Fitting a nanobody to anaphase-promoting complex subunit 6

The site on this plant protein, anaphase-promoting complex subunit 6, mixes leucines, alanines and methionines with charged side chains, across both helices and loops. A binder has to cover the greasy parts without stranding charges or burying unpaired backbone groups. All structures and binding outcomes here are predictions, not measurements.

The target sequence is: MTLEKLRSVVRDCLGKHLYSSGIFFADKLVTMSDSAPADVFLLSQAYYLGKHYRRALHLLRQEHLLAADARFRYLAAKCLEEVKEWDECLALLGDGEFDEDGNADVIEMDSAEGEMLDMPGDGREINIAAAICLLRGRAYEALENRTRAALWYKASLKADPYCYEVCT

The starting nanobody is: EVQLAESGGGLVEPGGSLRLSCAASGRTISGYSMGWGRQAPGKQRELVATIYINGYTYYVDSVKGRFTISRDNAKNTVYLQMNSLKPEDTAVYYCNARSIEGFRLLPESWGQGTQVTVSS

Structure prediction before any mutation:
Amino acid sequence: MTLEKLRSVVRDCLGKHLYSSGIFFADKLVTMSDSAPADVFLLSQAYYLGKHYRRALHLLRQEHLLAADARFRYLAAKCLEEVKEWDECLALLGDGEFDEDGNADVIEMDSAEGEMLDMPGDGREINIAAAICLLRGRAYEALENRTRAALWYKASLKADPYCYEVCT
Amino acid sequence: EVQLAESGGGLVEPGGSLRLSCAASGRTISGYSMGWGRQAPGKQRELVATIYINGYTYYVDSVKGRFTISRDNAKNTVYLQMNSLKPEDTAVYYCNARSIEGFRLLPESWGQGTQVTVSS
């Protein structure tokens, strides 16, 4: 009850754009839960929204979460994007290759990403594979590799046609 | 480079149990996130259980409550206890190791696999 109430307070703070309060309560949450990965993710999100990108990166590294789950890698890669570390951003997301048809799903189908894609579909969520492909595209574009950027943008739309950011 | 060798697979009836072992060599597993994936015929390989460096575990919904991943860093070994086995669990099971250097995701290491067949 106390932990779940605290999680609700953190989510409310972030939804209301009260990021200093969100960070404060999320830090307490992580301490009380003994760094449960879901609560570390919430604190990292609070840091990201509060524009404390290096703090989010430090936390994710220190808790050894980056290898285990694509959601953590994606959040960390977003932080690297914000601090314009494009080579590290791509390195964190892992190497990507394309088949003849421009499909990259095989390369992005590590077990953590597969878990997210296998969620029961009650509603329509943007899958993490599409978001990762989009971020690869933006990183290659920033590195002036327009050919690979275009391929990754195409792969993002194939992974989830609802990923509207590709169109902007 | 870490090398992984799975054992413990076999034929079992529905409702039965198996314990898979993954012996690591070349490097200690203490710095790795370890996992078990499986590949059924005609399907993509999927990760079904992960154990973080700090001992937290994560499972896909289809095996949650039935499978238990554990690690013994002193023996350089990872285990998957599989209970209440179903025909849908039939697959080749692979041990996996993941690591990061700085912010560089290193290539995954996989073992050769061990066959698990659940059939009456």

Numbering runs sequentially along each chain, with no antibody scheme. Every mutation is in the nanobody, and each variant is built on and compared with the baseline, the best design so far.

The first variant carries Y56H, Y58T, S99G and L105P. In CDR2, Tyr56 rests on target Ala36 and Pro37, and Tyr58 on Glu115. In CDR3, Ser99 grazes target Ala67, while Leu105 lies against Arg73 and pairs its backbone with Ala91. The variant comes out ahead in the prediction and becomes the baseline. In a shifted pose, His56 hydrogen-bonds to the target backbone at Ser33 and Asp34, Thr58 does so at Met116, and Pro105 meets Leu92 and Met109. The added bonds may help, though no mutation is isolated.

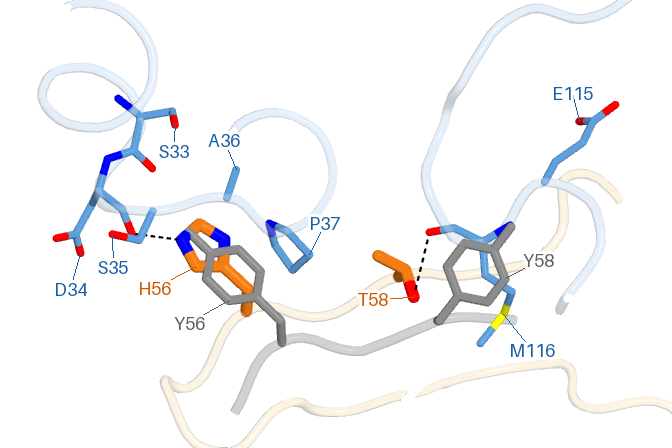
Y56H and Y58T beside target Ser33 to Pro37, Glu115 and Met116, with old side chains gray, new ones orange and the target blue. These views use one predicted model apiece and draw its polar contacts as dashes; some don't hold up in repeat predictions, and the text doesn't count them.

Next come T58G, G99T, P105L and E108P. Thr58 holds target Met116, Gly99 skims Ala67, Pro105 touches Leu92 and Met109, and the binder's Glu108 has no stable partner. The calculation favors this set, and all four are carried forward. Leu105 regains the backbone bond to target Ala91, plausibly because leucine has the amide hydrogen that proline lacks. Pro108 brushes target Met109, and removing glutamate may also ease repulsion from this acidic stretch.

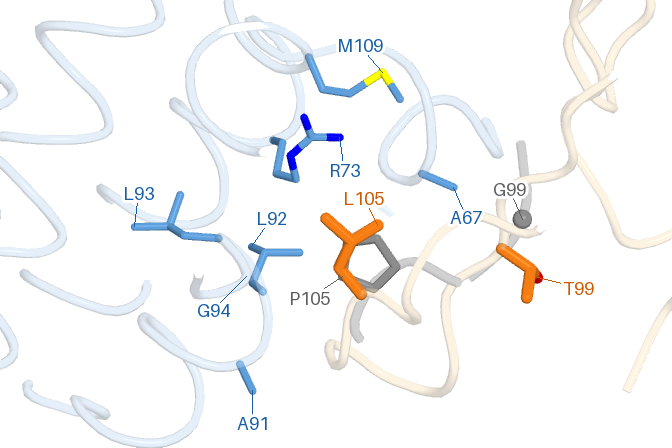
P105L and G99T near target Ala67, Arg73, Ala91, Leu92 and Met109.

R98W, I100M, G102E and R104E rework CDR3. Arg98 forms a salt bridge with target Glu113, Ile100 covers Leu66 and Ala67, the Gly102 backbone bonds to Arg61, and Arg104 leans on Ala91. The variant scores far below the baseline. The pose moves, with Trp98 on target Met109 and the Glu102 backbone bonded to Glu63. Losing the salt bridge while adding acids near an acidic surface probably hurts.

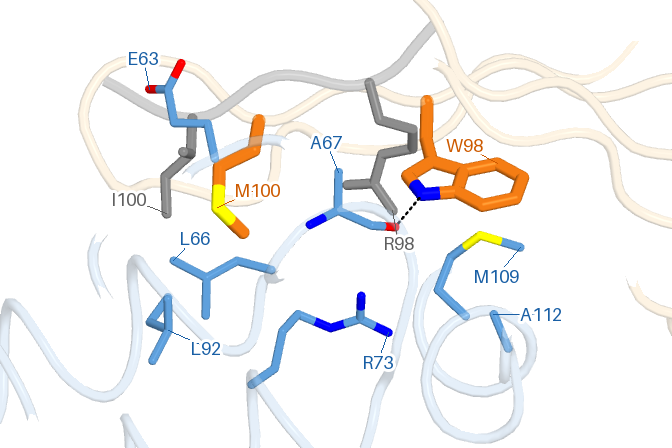
I100M and R98W among target Leu66, Ala67, Arg73, Leu92 and Met109.

With H56Y, T99S, L106G and P108R, the residues replaced are lightly engaged: His56 sits on target Pro37, Thr99 and Pro108 graze Ala67 and Met109, and Leu106 has no lasting contact. Binding is predicted to diminish sharply. Arg108 gains a salt bridge to target Glu113, but Tyr56 moves to His64 and the binder's Tyr52 leaves Leu65 and Leu117, suggesting that CDR2 is unseated.

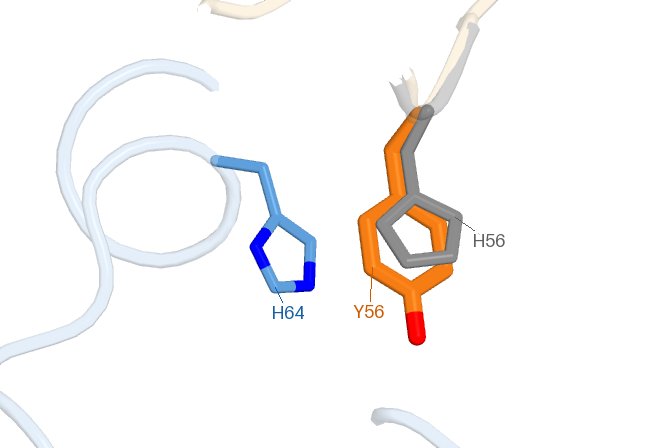
H56Y by target His64, with the old binder superposed on the new pose.

Another variant combines Y52F, N54D, G102F and F103Y. Tyr52 nestles among target Leu65, Ala68 and Leu117, while Asn54 bonds to the Glu63 backbone and Gly102 to Arg61. Phe103 reaches target Leu57, Arg61, Leu66, Leu80 and Leu92. The calculation strongly disfavors the result. The nanobody docks differently, with Phe52 on target Ala112 and Tyr103 away from the leucines. A bulky replacement for Gly102 may be what displaces the loop.

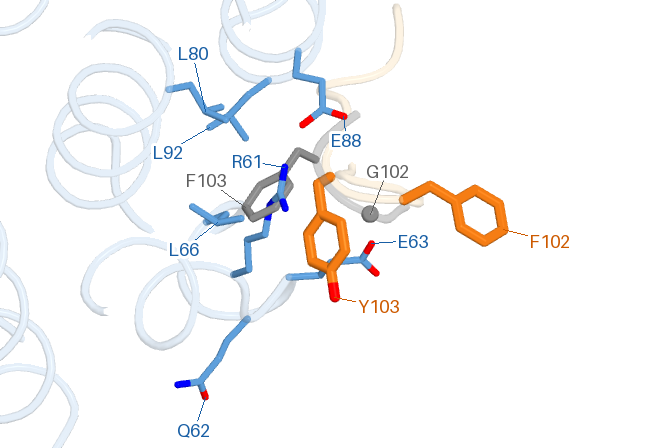
F103Y and G102F near target Arg61, Glu63, Leu66 and Leu92.

I53P, H56Y, I100Y and R104Y alter residues lying, respectively, on target His64, Pro37, the Leu66 and Ala67 pair, and Ala91. This variant falls far behind in the prediction. Positions 53, 56 and 104 keep their partners, but Tyr100 finds no steady hold and Phe103 loses target Leu66. That patch may suit a compact aliphatic side chain better than a ring.

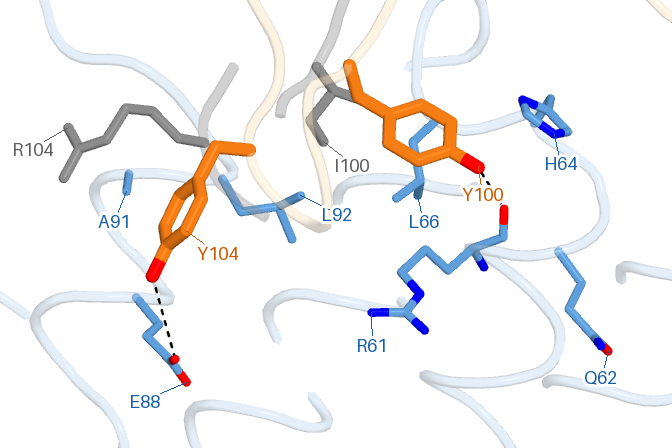
I100Y and R104Y with target Leu66, Glu88, Ala91 and Leu92.

R98K, T99M, R104Y and L105R replace the salt-bridging Arg98, the marginal Thr99, and the two residues that meet target Ala91. The set is predicted to be very harmful. No reliable pose emerges, so contacts cannot explain it, although an arginine at 105 could be repelled by target Arg73.

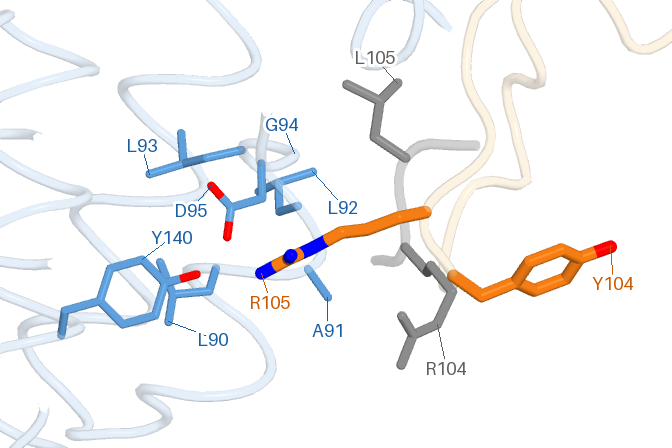
L105R and R104Y near target Leu90 to Asp95, with the variant overlaid on the earlier pose.

In the variant with I53P, G58E, T99A and P108R, Ile53 gives up its seat on target His64, and the other three replace glancing contacts with Met116, Leu117, Ala67 and Met109. It scores well below the baseline, a large drop. Pro53 still touches target His64 and Arg108 again pairs with Glu113. Glu58 presses on target Met116 and Leu117, while the binder's Tyr59 loses its backbone bond to Met116, so crowding by a charged group is one possible cause.

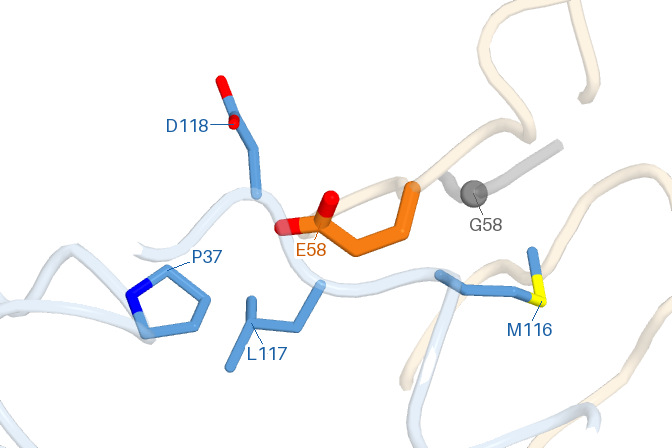
G58E beside target Pro37, Met116, Leu117 and Asp118.

Y59W and F103Y change Tyr59, backbone-paired with target Met116, and Phe103, set among the target's leucines. The pair is disfavored by the calculation. Tyr103 keeps most of its neighbors and its backbone bond to target Leu92, whereas Trp59 only skims Glu115 to Asp118. The broken Met116 pairing may be the cost.

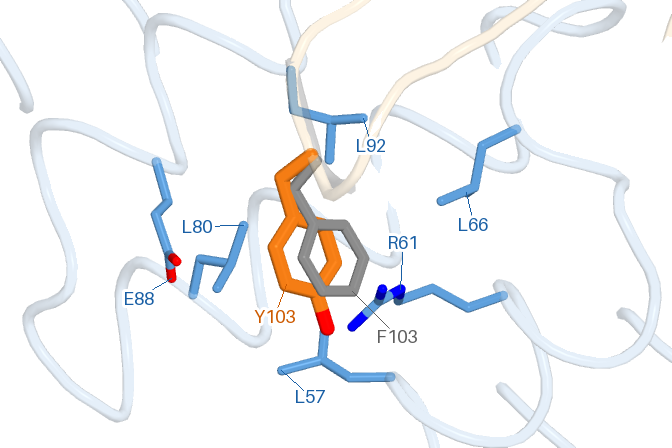
F103Y among target Leu57, Arg61, Leu66, Leu80, Glu88 and Leu92.

N54G and G102Y exchange residues that hydrogen-bond to target Glu63 and Arg61, respectively. The prediction puts this variant far behind. The nanobody reorients, leaving Gly54 near target Glu115 and the Tyr102 backbone bonded to Glu63. Glycine may permit a turn at 102 that larger residues resist.

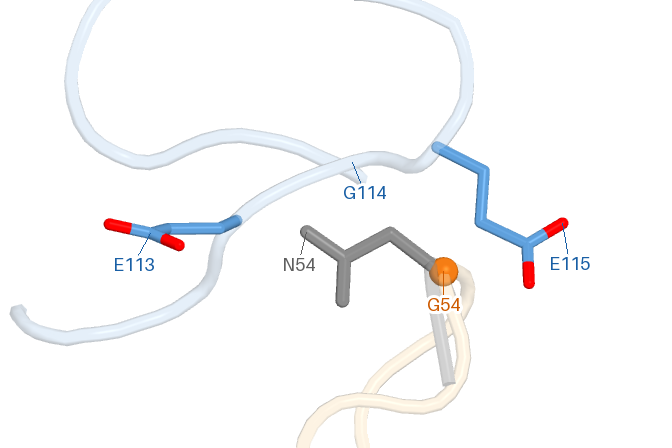
N54G near target Glu113 to Glu115, with the old binder placed on the new pose.

F103N and R104L remove the ring among the target's leucines and the arginine on Ala91. Together they are predicted to be harmless, with no clear gain, and the baseline stays. Asn103 hydrogen-bonds to target Arg61 and touches Glu88, while Leu104 still covers Ala91. Despite its many contacts, the ring appears dispensable.

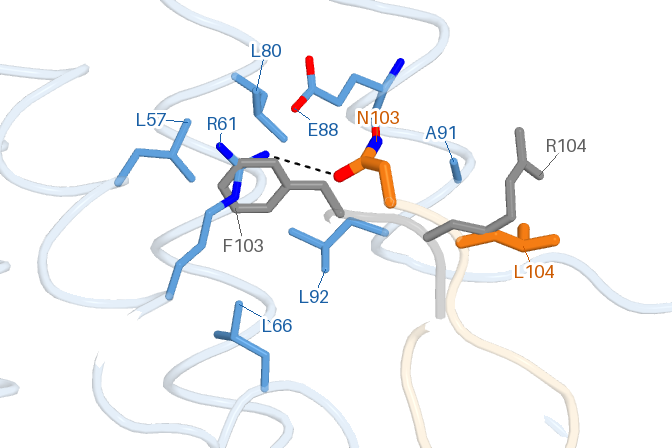
F103N and R104L with target Arg61, Glu88, Ala91 and Leu92.

Y52R and G102Y replace the tyrosine on target Leu65, Ala68 and Leu117 and the glycine bonded to Arg61. The variant scores below the baseline. In a different pose, Arg52 forms a salt bridge with the target's Glu108, and the Tyr102 backbone again finds Glu63. The ion pair apparently does not make up for the abandoned nonpolar patch.

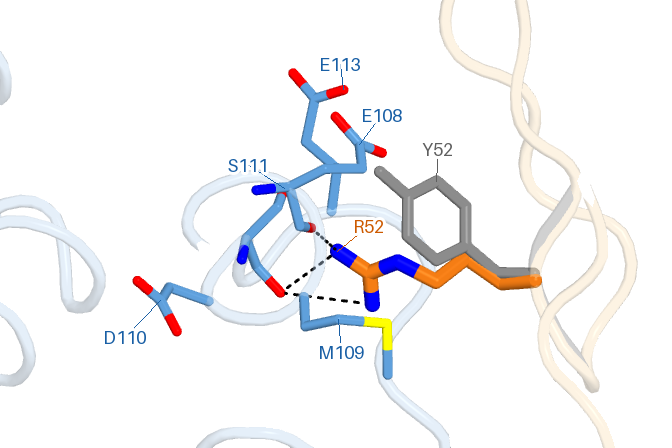
Y52R by target Glu108 to Ser111 and Glu113, with the old binder aligned to the new pose.

Y52L, I53V, Y59N and E101K affect that same tyrosine, Ile53 on target His64, Tyr59 paired with Met116, and the unengaged Glu101. They are predicted to diminish binding greatly. Leu52 no longer reaches target Leu65, Val53 loses His64, and Asn59 and Lys101 merely brush Met116 and Glu63. The smaller CDR2 side chains probably leave this surface underfilled.

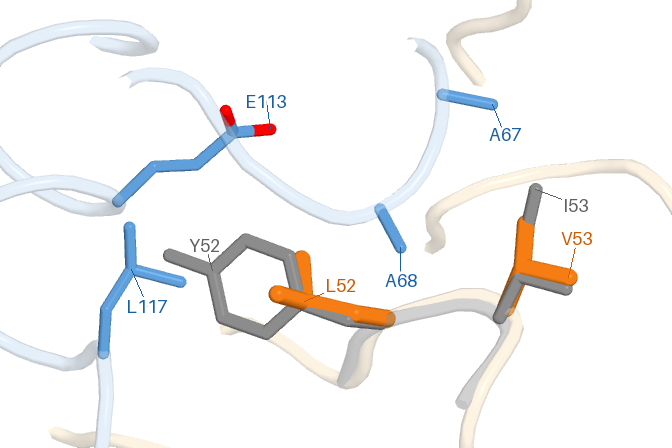
Y52L and I53V near target Ala67, Ala68 and Leu117, with the old binder superposed on the new pose.

T50M and R104F enlarge a threonine that just reaches target Ala68 and Met116 and swap out the arginine on Ala91. This pair comes out behind in the prediction. Met50 sits more fully against both partners, while Phe104 makes only slight contact with target Ala91. The contacts offer no clear explanation.

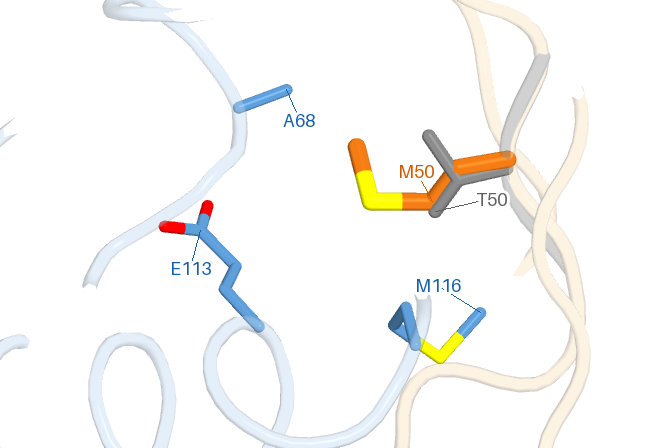
T50M beside target Ala68, Glu113 and Met116.

H56Y and F103P replace the histidine on target Pro37 and the phenylalanine among the leucines. The pair is predicted to boost binding and becomes the baseline. Tyr56 stays on target Pro37, and Pro103 gives up the ring's contacts but keeps the backbone bond to Leu92. Binder Leu47 gains target Met116, and Arg98 gains Met109. Proline may stiffen CDR3 in a useful shape, though the two mutations cannot be separated.

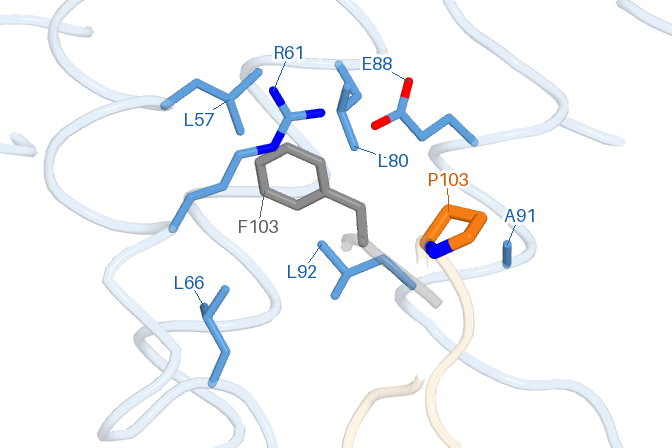
F103P among target Leu57, Arg61, Leu66, Leu80 and Leu92.

G58R, I100Y, P103G and P108R change Gly58 beside target Met116 and Leu117, Ile100 on Leu66 and Ala67, Pro103 paired with Leu92, and Pro108 on Met109. The calculation disfavors them heavily. With no trustworthy pose, one can only suspect that losing both prolines loosens CDR3 while the bulkier residues crowd the interface.

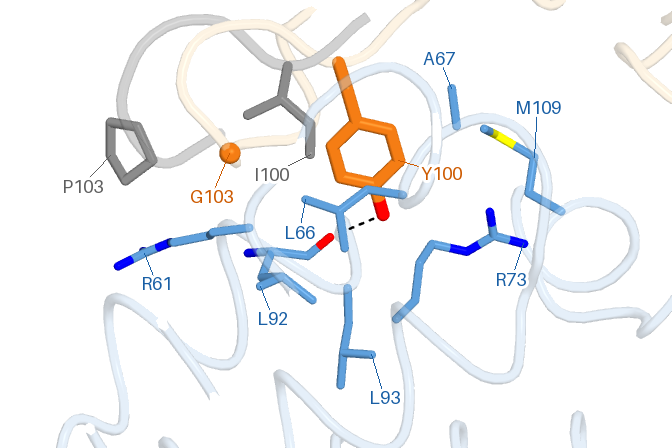
I100Y and P103G near target Leu66, Ala67, Arg73 and Leu92.

The best design is therefore the variant made with H56Y and F103P. It scores far above the start and has a confidently predicted interface. Its net mutations are Y58G, S99T, F103P and E108P.

Its sequence is: EVQLAESGGGLVEPGGSLRLSCAASGRTISGYSMGWGRQAPGKQRELVATIYINGYTGYVDSVKGRFTISRDNAKNTVYLQMNSLKPEDTAVYYCNARTIEGPRLLPPSWGQGTQVTVSS

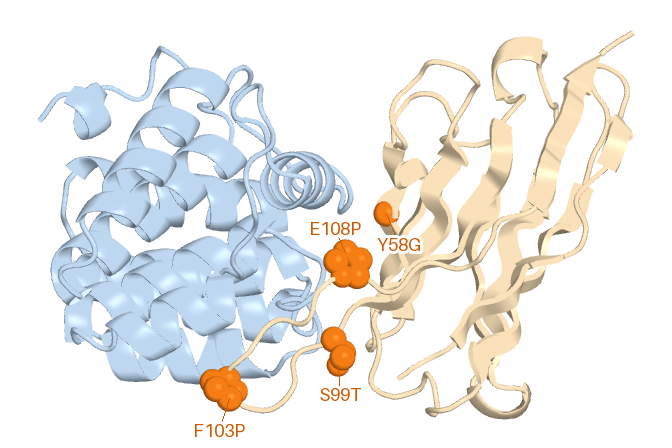
The final complex, with the target pale blue, the binder pale orange and side chains that differ from the start as orange spheres.

The predictions favor nonpolar cover combined with backbone pairing. In CDR2, that means Tyr52 on target Leu65, Ala68 and Leu117, Ile53 on His64, a ring at 56 on Pro37, a small residue at 58, and Tyr59 backbone-bonded to Met116. In CDR3, it means Arg98 paired with target Glu113, aliphatic Ile100 on Leu66 and Ala67, and Pro103 and Leu105 backbone-bonded to Leu92 and Ala91. Pro108 and framework Leu47 and Trp110 cover target Met109.

They argue against replacing the binder's Tyr52, Arg98 or Ile100, putting bulk at 102, or putting charge at 58, although these changes always come with other mutations. The same caveat applies to arginine at 108, which appears only in strongly disfavored variants even when it makes a salt bridge. On this target, an extra ion pair or a larger ring seems worth less than keeping both loops seated.